A tyrosine in one of the target's loops was the landmark of this site, lying near a β-strand and the face of a helix. The target was an Asp23/Gls24 family envelope stress response protein from Micromonospora, possibly a single domain of it, and the design was a 73-residue minibinder.

Target sequence: MTAHPPTVPGVALPEPIIDAATVARIATETARQVDGVCAVNPASVRLHDQSVGLDLHLITWYGHNVAAVAETVRAAVADRITTSTGLTVVTVTVTVDDLLVPGVDGG

Starting binder: GKILLIKSRHESGRNILAELDEEDGEEYVSIYYVDPNSNNPTFSQRGKLAKLTDGILEVEIDDVILRLEYVEQ

Predicted complex (target, then binder):
């Protein structure tokens, strides 16, 4: 069983399709890199034609302003998805689902 | 104001408090941390009350929702 179809001369093979799982992975990985983000819960992704909408759920470190963290995440995720996939990002909504205290929970 | 104990899905869950207040006809929520060793709350941030029902507190801080679970009495 192969992971990839073989290449046949004169036959165009289908190009990989950007799917919701790929967008979610990019968004999640990008959000985790933002200062103040402790963890990222599974993202909701809506793909339609060349457009994508995202609902992100973050857990942030206590002591960081959640609005400032959220704005940084929205900008970074929108930029990364646009540059990585070419899709038009229509919305990125951020909810913060928990605050964790450094040195108590995960230190 | 009324004090809510915030649940956490991690071991630190009872170190965060939310205080509900009213000012000029609007309802606000202030988030505090309580160091287990001091019992003095340290202020973190404040927003507008968006939802308080069924053990769920939502606080609007600018354009983001902070959604927390609180311990019902």
């Amino acid at each position: 069983m192969t992971a990839h179809p073989p290449t046949v001369p004169g036959v165009a093979l289908p190009e990989p399709i950007i799917d919701a799982a790929t967008v979610a992975r990019i968004a999640t990985e990008t959000a985790r890199q933002v200062d103040g983000v402790c963890a990222v819960n599974p993202a909701s992704v809506r793909l339609h034609d060349q457009s994508v909408g995202l609902d992100l759920h973050l857990i942030t470190w206590y002591g960081h302003n959640v609005a400032a963290v959220a704005e940084t995440v929205r900008a970074a995720v929108a930029d990364r998805i646009t540059t990585s996939t070419g899709l038009t990002v229509v919305t990125v909504t951020v909810t913060v689902d928990d605050l964790l205290v450094p040195g108590v929970d995960g230190g | 104001g009324k004090i809510l104990l915030i649940k956490s899905r991690h071991e630190s869950g009872r170190n965060i408090l939310a205080e509900l207040d009213e000012e000029d006809g609007e309802e606000y929520v202030s988030i505090y941390y309580v160091d287990p060793n001091s019992n003095n709350p340290t202020f973190s941030q404040r927003g507008k009350l968006a939802k308080l029902t069924d053990g769920i507190l939502e606080v609007e801080i600018d354009d983001v929702i902070l959604r927390l679970e609180y311990v019902e009495q």

All structures here were computed, and every statement about binding rests on a prediction, not a measurement.

In the starting model, binder I16, Y33, T42 and S44 gathered around that tyrosine, target Y62. Binder strand 6, from V64 to L68, ran alongside the target strand, with backbone hydrogen bonds to target V96. Each variant was made from the best design so far, the incumbent, and compared with it. All changes were to the binder.

## I16S and L68N

In the I16S, L68N variant, the predicted interaction with the target was greatly weakened. Binder I16, on strand 2, had rested against target Y62 and L99, and L68, on strand 6, against target D98. The variant could not be placed reliably on the target. Swapping nonpolar side chains for smaller or more polar ones probably cost packing, though neither change can be blamed alone.

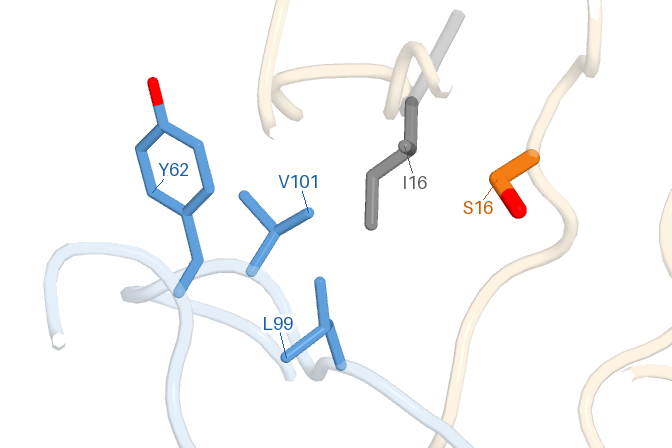
Binder I16S near target Y62, L99 and V101, with the old side chain gray, the new one orange and target residues blue. The close-ups each come from a single predicted structure, whose polar contacts are dashed; the description keeps to bonds found in a majority of the models.

## S44H

S44H, assessed against the target, gave essentially no change in predicted affinity. The loop serine had touched target Y62; histidine kept that contact, reached target G63 and hydrogen-bonded to its backbone. Next door, binder Q45 lost its bond to the target H64 backbone, which may have cancelled the gain. The incumbent stayed.

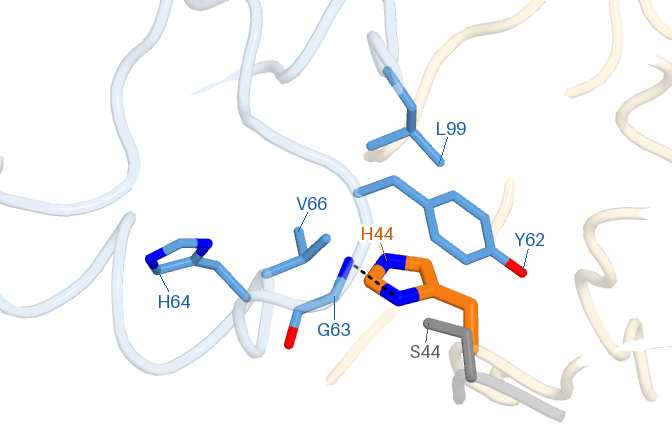
Binder S44H with target Y62, G63, H64, V66 and L99.

## L66Y

The L66Y variant was predicted to lose a great deal of affinity. Binder L66, in the middle of strand 6, had nestled against target V96 and L99, and with tyrosine there the model found no convincing arrangement of the complex. A rigid ring tipped with a hydroxyl was probably too large for this aliphatic patch. Leucine was kept.

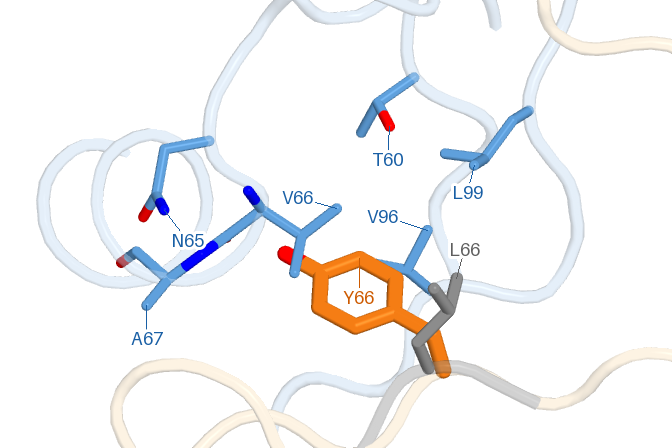
Binder L66Y, laid onto the earlier design's pose, with target T60, N65, V66, A67, V96 and L99.

## H10K and I31M

With H10K and I31M, binding was expected to decrease relative to the incumbent. At loop position 10, histidine had leaned on target L100, whereas lysine lay against target D105 without a salt bridge. On strand 3, I31 had grazed target Y62 and L99; methionine grazed only the tyrosine. Binder Q45 also lost its bond to target H64, and binder V64 its contact with target A67. The cost could not be assigned to either change, and both were dropped.

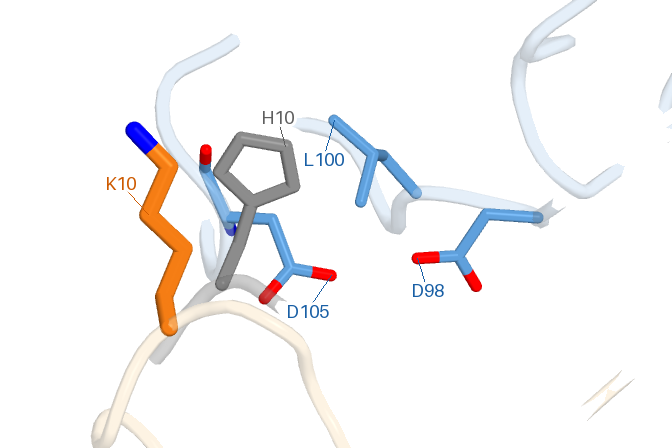
Binder H10K with target D98, L100 and D105.

## V64I and I65M

In the V64I, I65M variant, the modelled interaction was weakened. Binder V64 had fitted among target V66, A67, A70 and V94, but isoleucine touched only the alanines. Methionine preserved I65's packing on target T95 and backbone pairing with V96. Farther off, binder I16 lost target Y62 and binder I61 lost target V66. I suspect the extra carbon at 64 spoiled a snug fit, although it was not tested alone.

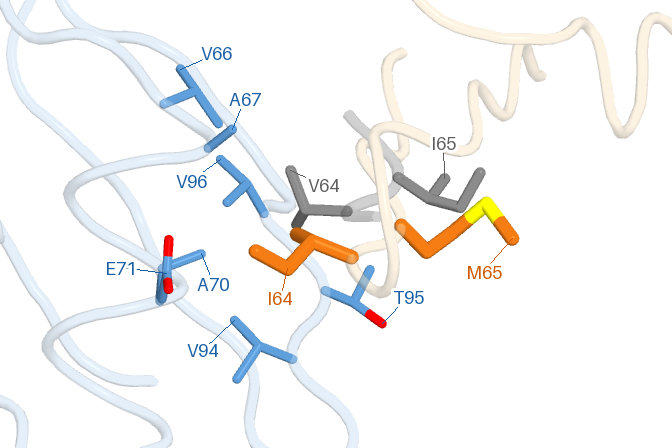
Binder V64I and I65M with target V66, A67, A70, E71, V94, T95 and V96.

## D63L

For D63L, the computed result was little change in affinity. This loop aspartate had formed a salt bridge with target R74 while sitting close to the like charge of target E71. Leucine merely brushed R74. Removing an attraction and a repulsion together plausibly evened out, and the aspartate remained.

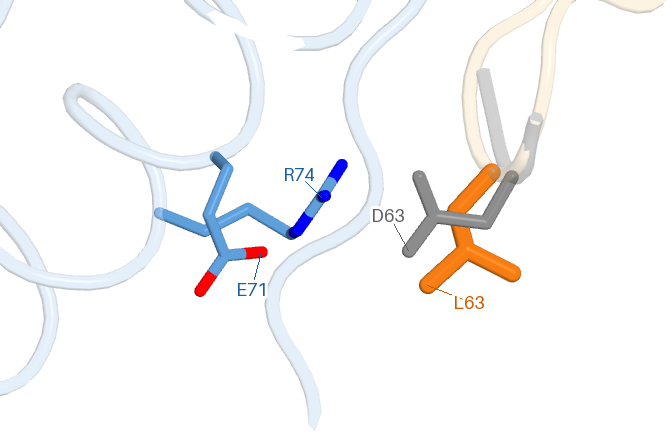
Binder D63L with target E71 and R74.

## F43L and S44G

The F43L, S44G variant was predicted to keep roughly the incumbent's affinity. Loop residue 43 only skimmed target Y62, whether as phenylalanine or leucine. Glycine at 44 replaced serine's packing on that tyrosine with a backbone hydrogen bond, apparently a fair exchange. Neither change was adopted.

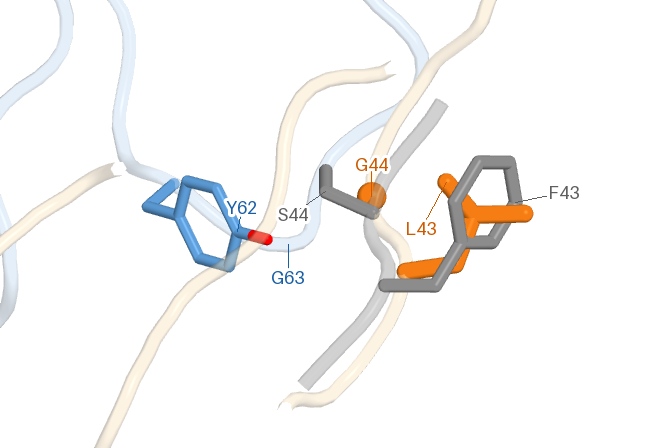
Binder S44G and F43L with target Y62 and G63.

## S8N

With S8N, binding was expected to stay about level. The loop serine had been at the fringe of target D105, and asparagine made no lasting target contact. Neighbouring binder R9 picked up a hydrogen bond to the target D97 backbone, without evident benefit, so the incumbent stood.

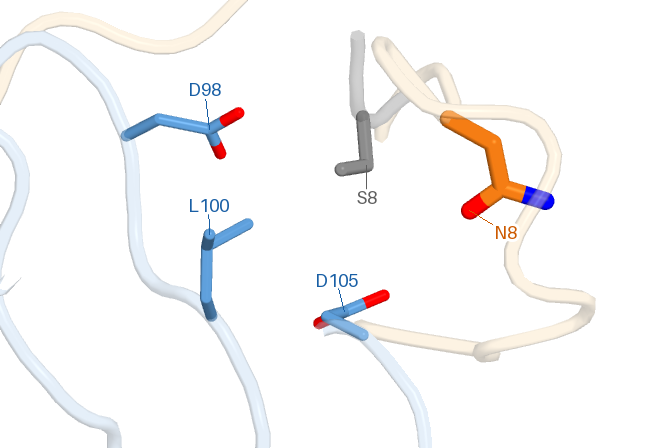
Binder S8N with target D98, L100 and D105.

## V64F and L66F

In the V64F, L66F variant, the predicted interaction was severely weakened. These strand 6 residues had covered the nonpolar surface from target V66, A67 and A70 across to V94, V96 and L99. With phenylalanines, no trustworthy binding mode emerged. Together with L66Y, this suggested that the surface had little room for rings, even without a hydroxyl.

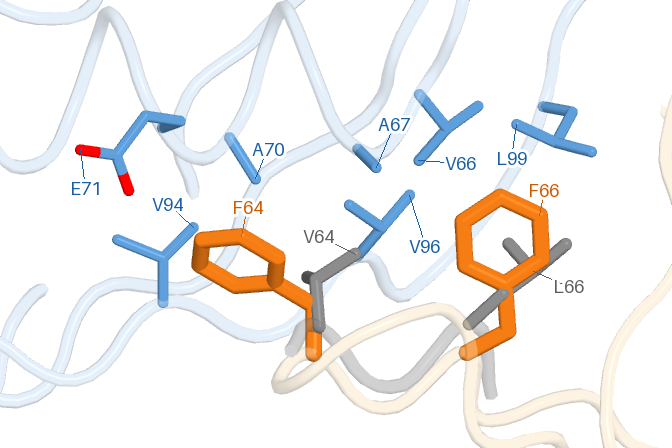
Binder V64F and L66F with target V66, A67, A70, E71, V94, V96 and L99.

## Q45N

Q45N brought a gain in predicted affinity. On strand 4, asparagine did what glutamine had done, hydrogen-bonding to the backbone of target H64 and V66 and packing on V66. What was new was a backbone hydrogen bond between binder I31 and target Y62. The amide, one methylene shorter, may have drawn the binder closer to this loop. This variant became the incumbent.

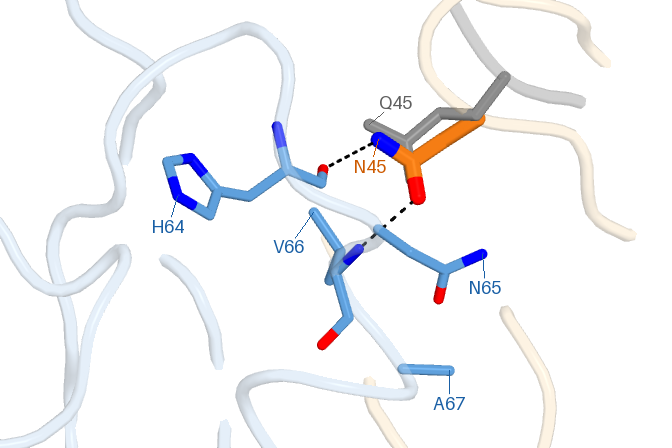
Binder Q45N with target H64, N65, V66 and A67.

## R67H and L68W

The R67H, L68W variant was predicted to lose affinity heavily. On strand 6, R67 had paired through its backbone with target V96, and L68 had lain against target D98. The altered binder had no dependable placement. Histidine can offer the same backbone bond, so crowding by tryptophan was a reasonable suspect, but the two were not separated.

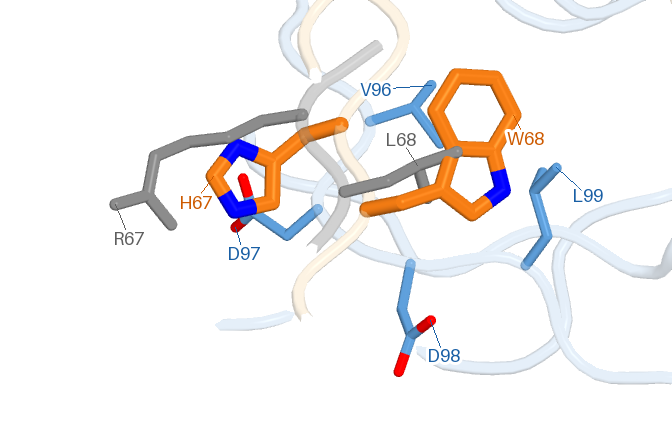
Binder R67H and L68W, laid onto the earlier design's pose, with target V96, D97, D98 and L99.

## I31E and V64A

With I31E and V64A, binding was expected to fall far below the incumbent's. Glutamate lost position 31's backbone bond to target Y62, and alanine made only glancing contacts where binder V64 had packed between the target's helix and strand. Binder N45 lost its bond to target H64, and binder D63 its salt bridge. New contacts from binder R9 to target D97 and binder I65 to target V94 did not compensate. Alanine was probably too small, though the new charge may have hurt as well.

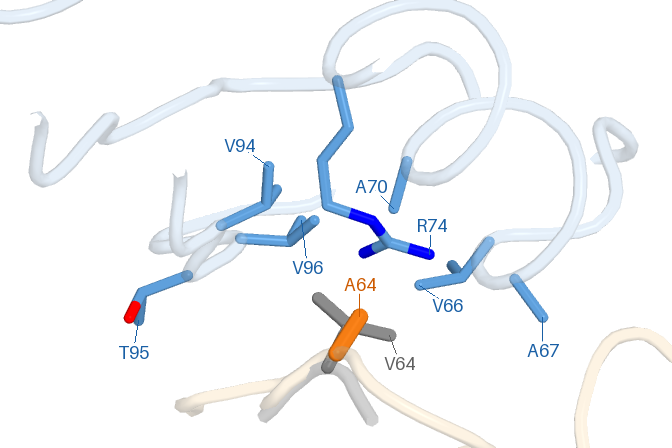
Binder V64A with target V66, A67, A70, R74, V94, T95 and V96.

## H10N and D62K

In the H10N, D62K variant, the computed interaction was strengthened. Asparagine at 10 moved from histidine's partner, target L100, to target D105, while lysine at loop position 62 packed on target A67 as aspartate had. These contacts hardly explained the gain, since H10K had made the same switch in a variant that fared worse. A positive charge may have suited the helix carrying target E71, but that was not isolated. Both changes were carried forward.

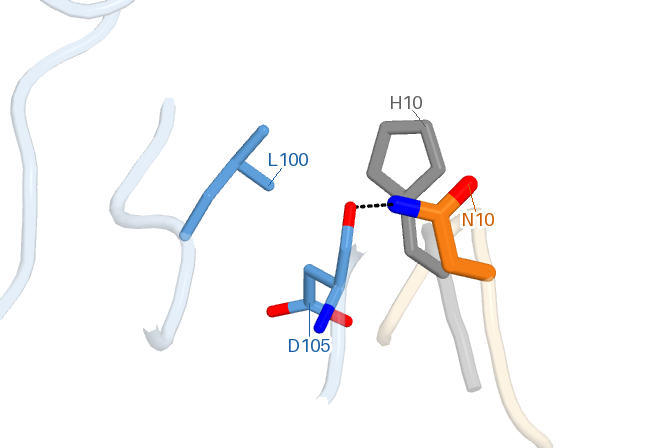
Binder H10N with target L100 and D105.

## F43L and S44H

Combining F43L with S44H gave a loss in predicted affinity. Leucine again only skimmed target Y62. Histidine added packing on target G63 and a backbone bond to target N65 to serine's Y62 contact, but binder I16 came away from Y62. Each change had appeared in a neutral variant of an earlier incumbent, so either the combination or the new background may have mattered. The pair was discarded.

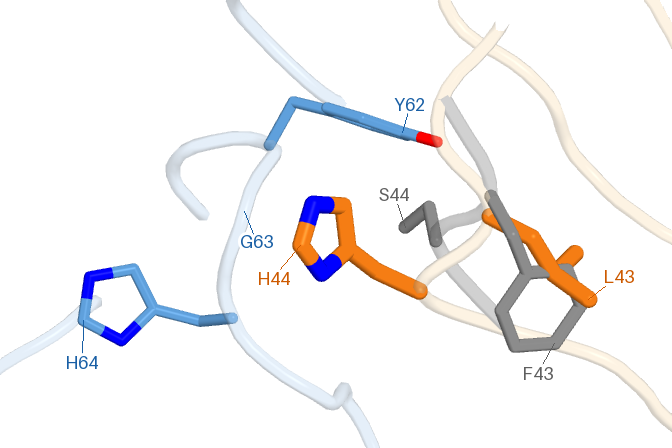
Binder S44H and F43L with target Y62, G63 and H64.

## G13R and Y32V

The G13R, Y32V variant was predicted to gain affinity. Loop G13 had made no persistent contact, and arginine just reached target V104; strand 3 position 32 grazed target Y62 before and after. The larger shift was elsewhere: binder F43 gained a backbone bond to target Y62 and packing on G63 and H64, while binder I16, T42 and S44 gave up contacts with Y62. The benefit was perhaps indirect, and the pair entered the incumbent together.

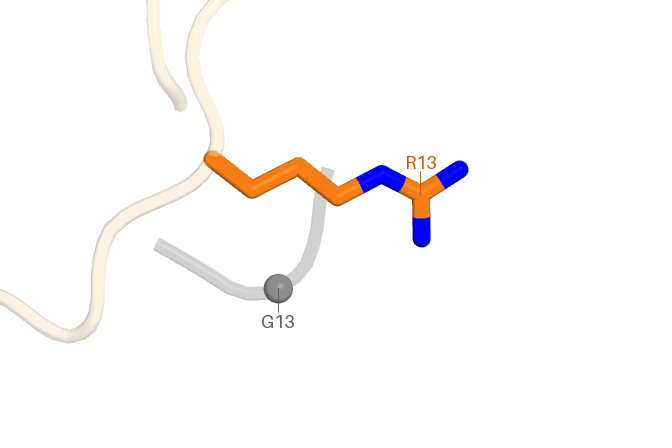
Binder G13R, with the old binder laid onto the new pose and no target residue close enough to draw.

## R14M and R67K

With R14M and R67K, binding was expected to decrease. In the incumbent, loop R14 formed salt bridges with target D98 and D105 and hydrogen-bonded to the target L99 backbone; uncharged methionine kept none of this. Lysine preserved R67's backbone pairing with target V96, while binder I31 lost its bond to target Y62. Losing R14 seemed the likelier cause, and both arginines were retained.

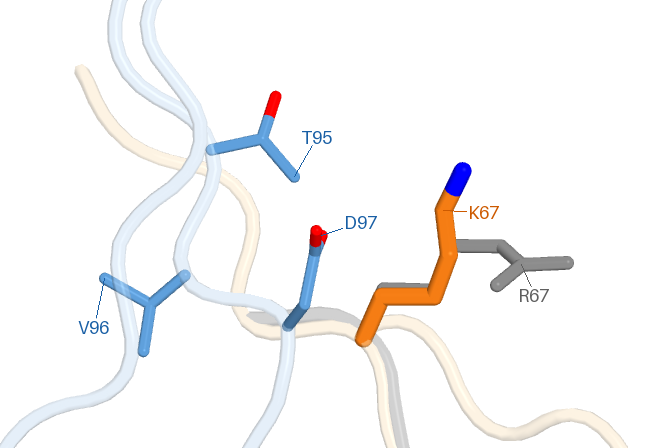
Binder R67K with target T95, V96 and D97.

## L20I

In the L20I variant, the predicted interaction was about preserved. Neither side chain at this strand 2 position held any contact with the target. Binder T42 and S44 re-engaged target Y62 as binder F43 withdrew from target Y62, G63 and H64, suggesting that this loop had comparable ways to sit. The incumbent was unchanged.

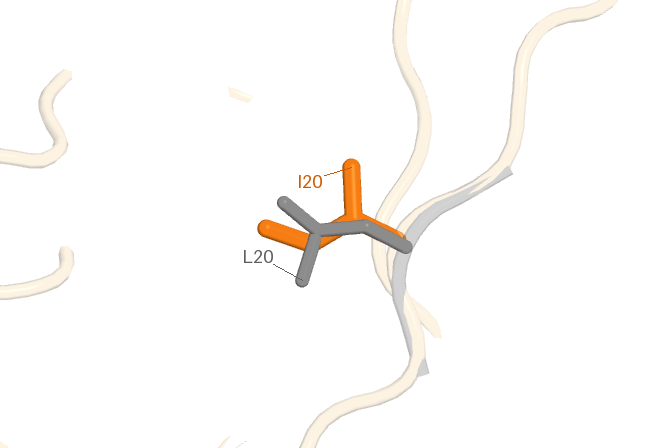
Binder L20I, with no target residue close enough to draw.

## The resulting design

The best design carried H10N, G13R, Y32V, Q45N and D62K. It was predicted to bind far better than the start, with a confidently modelled interface.

Final binder: GKILLIKSRNESRRNILAELDEEDGEEYVSIVYVDPNSNNPTFSNRGKLAKLTDGILEVEIKDVILRLEYVEQ

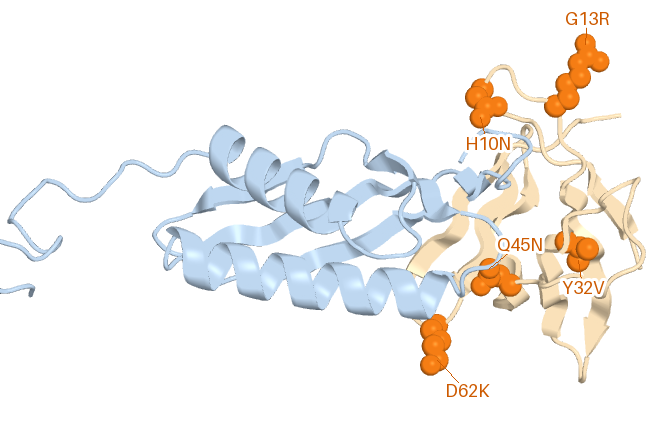
The whole final complex, with the target pale blue, the binder pale orange and side chains that differ from the start as orange spheres.

## What the target wanted

The predictions favored a binder strand paired with target V96 through the backbone of positions 65 and 67, carrying modest aliphatic side chains: valine at 64 between the target's helix and strand, leucine at 66 against target V96 and L99, and leucine at 68. Variants that put rings on this strand or resized V64 all fared worse, though only L66Y was tested alone.

Around target Y62, they favored backbone hydrogen bonds from binder I31, Y33 and F43, aromatic packing from the latter two, and a short amide at 45 reaching the backbone of target H64 and V66. Arginine at binder 14 appeared to suit the acidic target pair D98 and D105, whereas the salt bridge from binder D63, offset by a nearby like charge, seemed dispensable. Within these predictions, the things to avoid were bulk along the paired strand, stripping nonpolar packing, and removing the positive charge that faced the target's aspartates.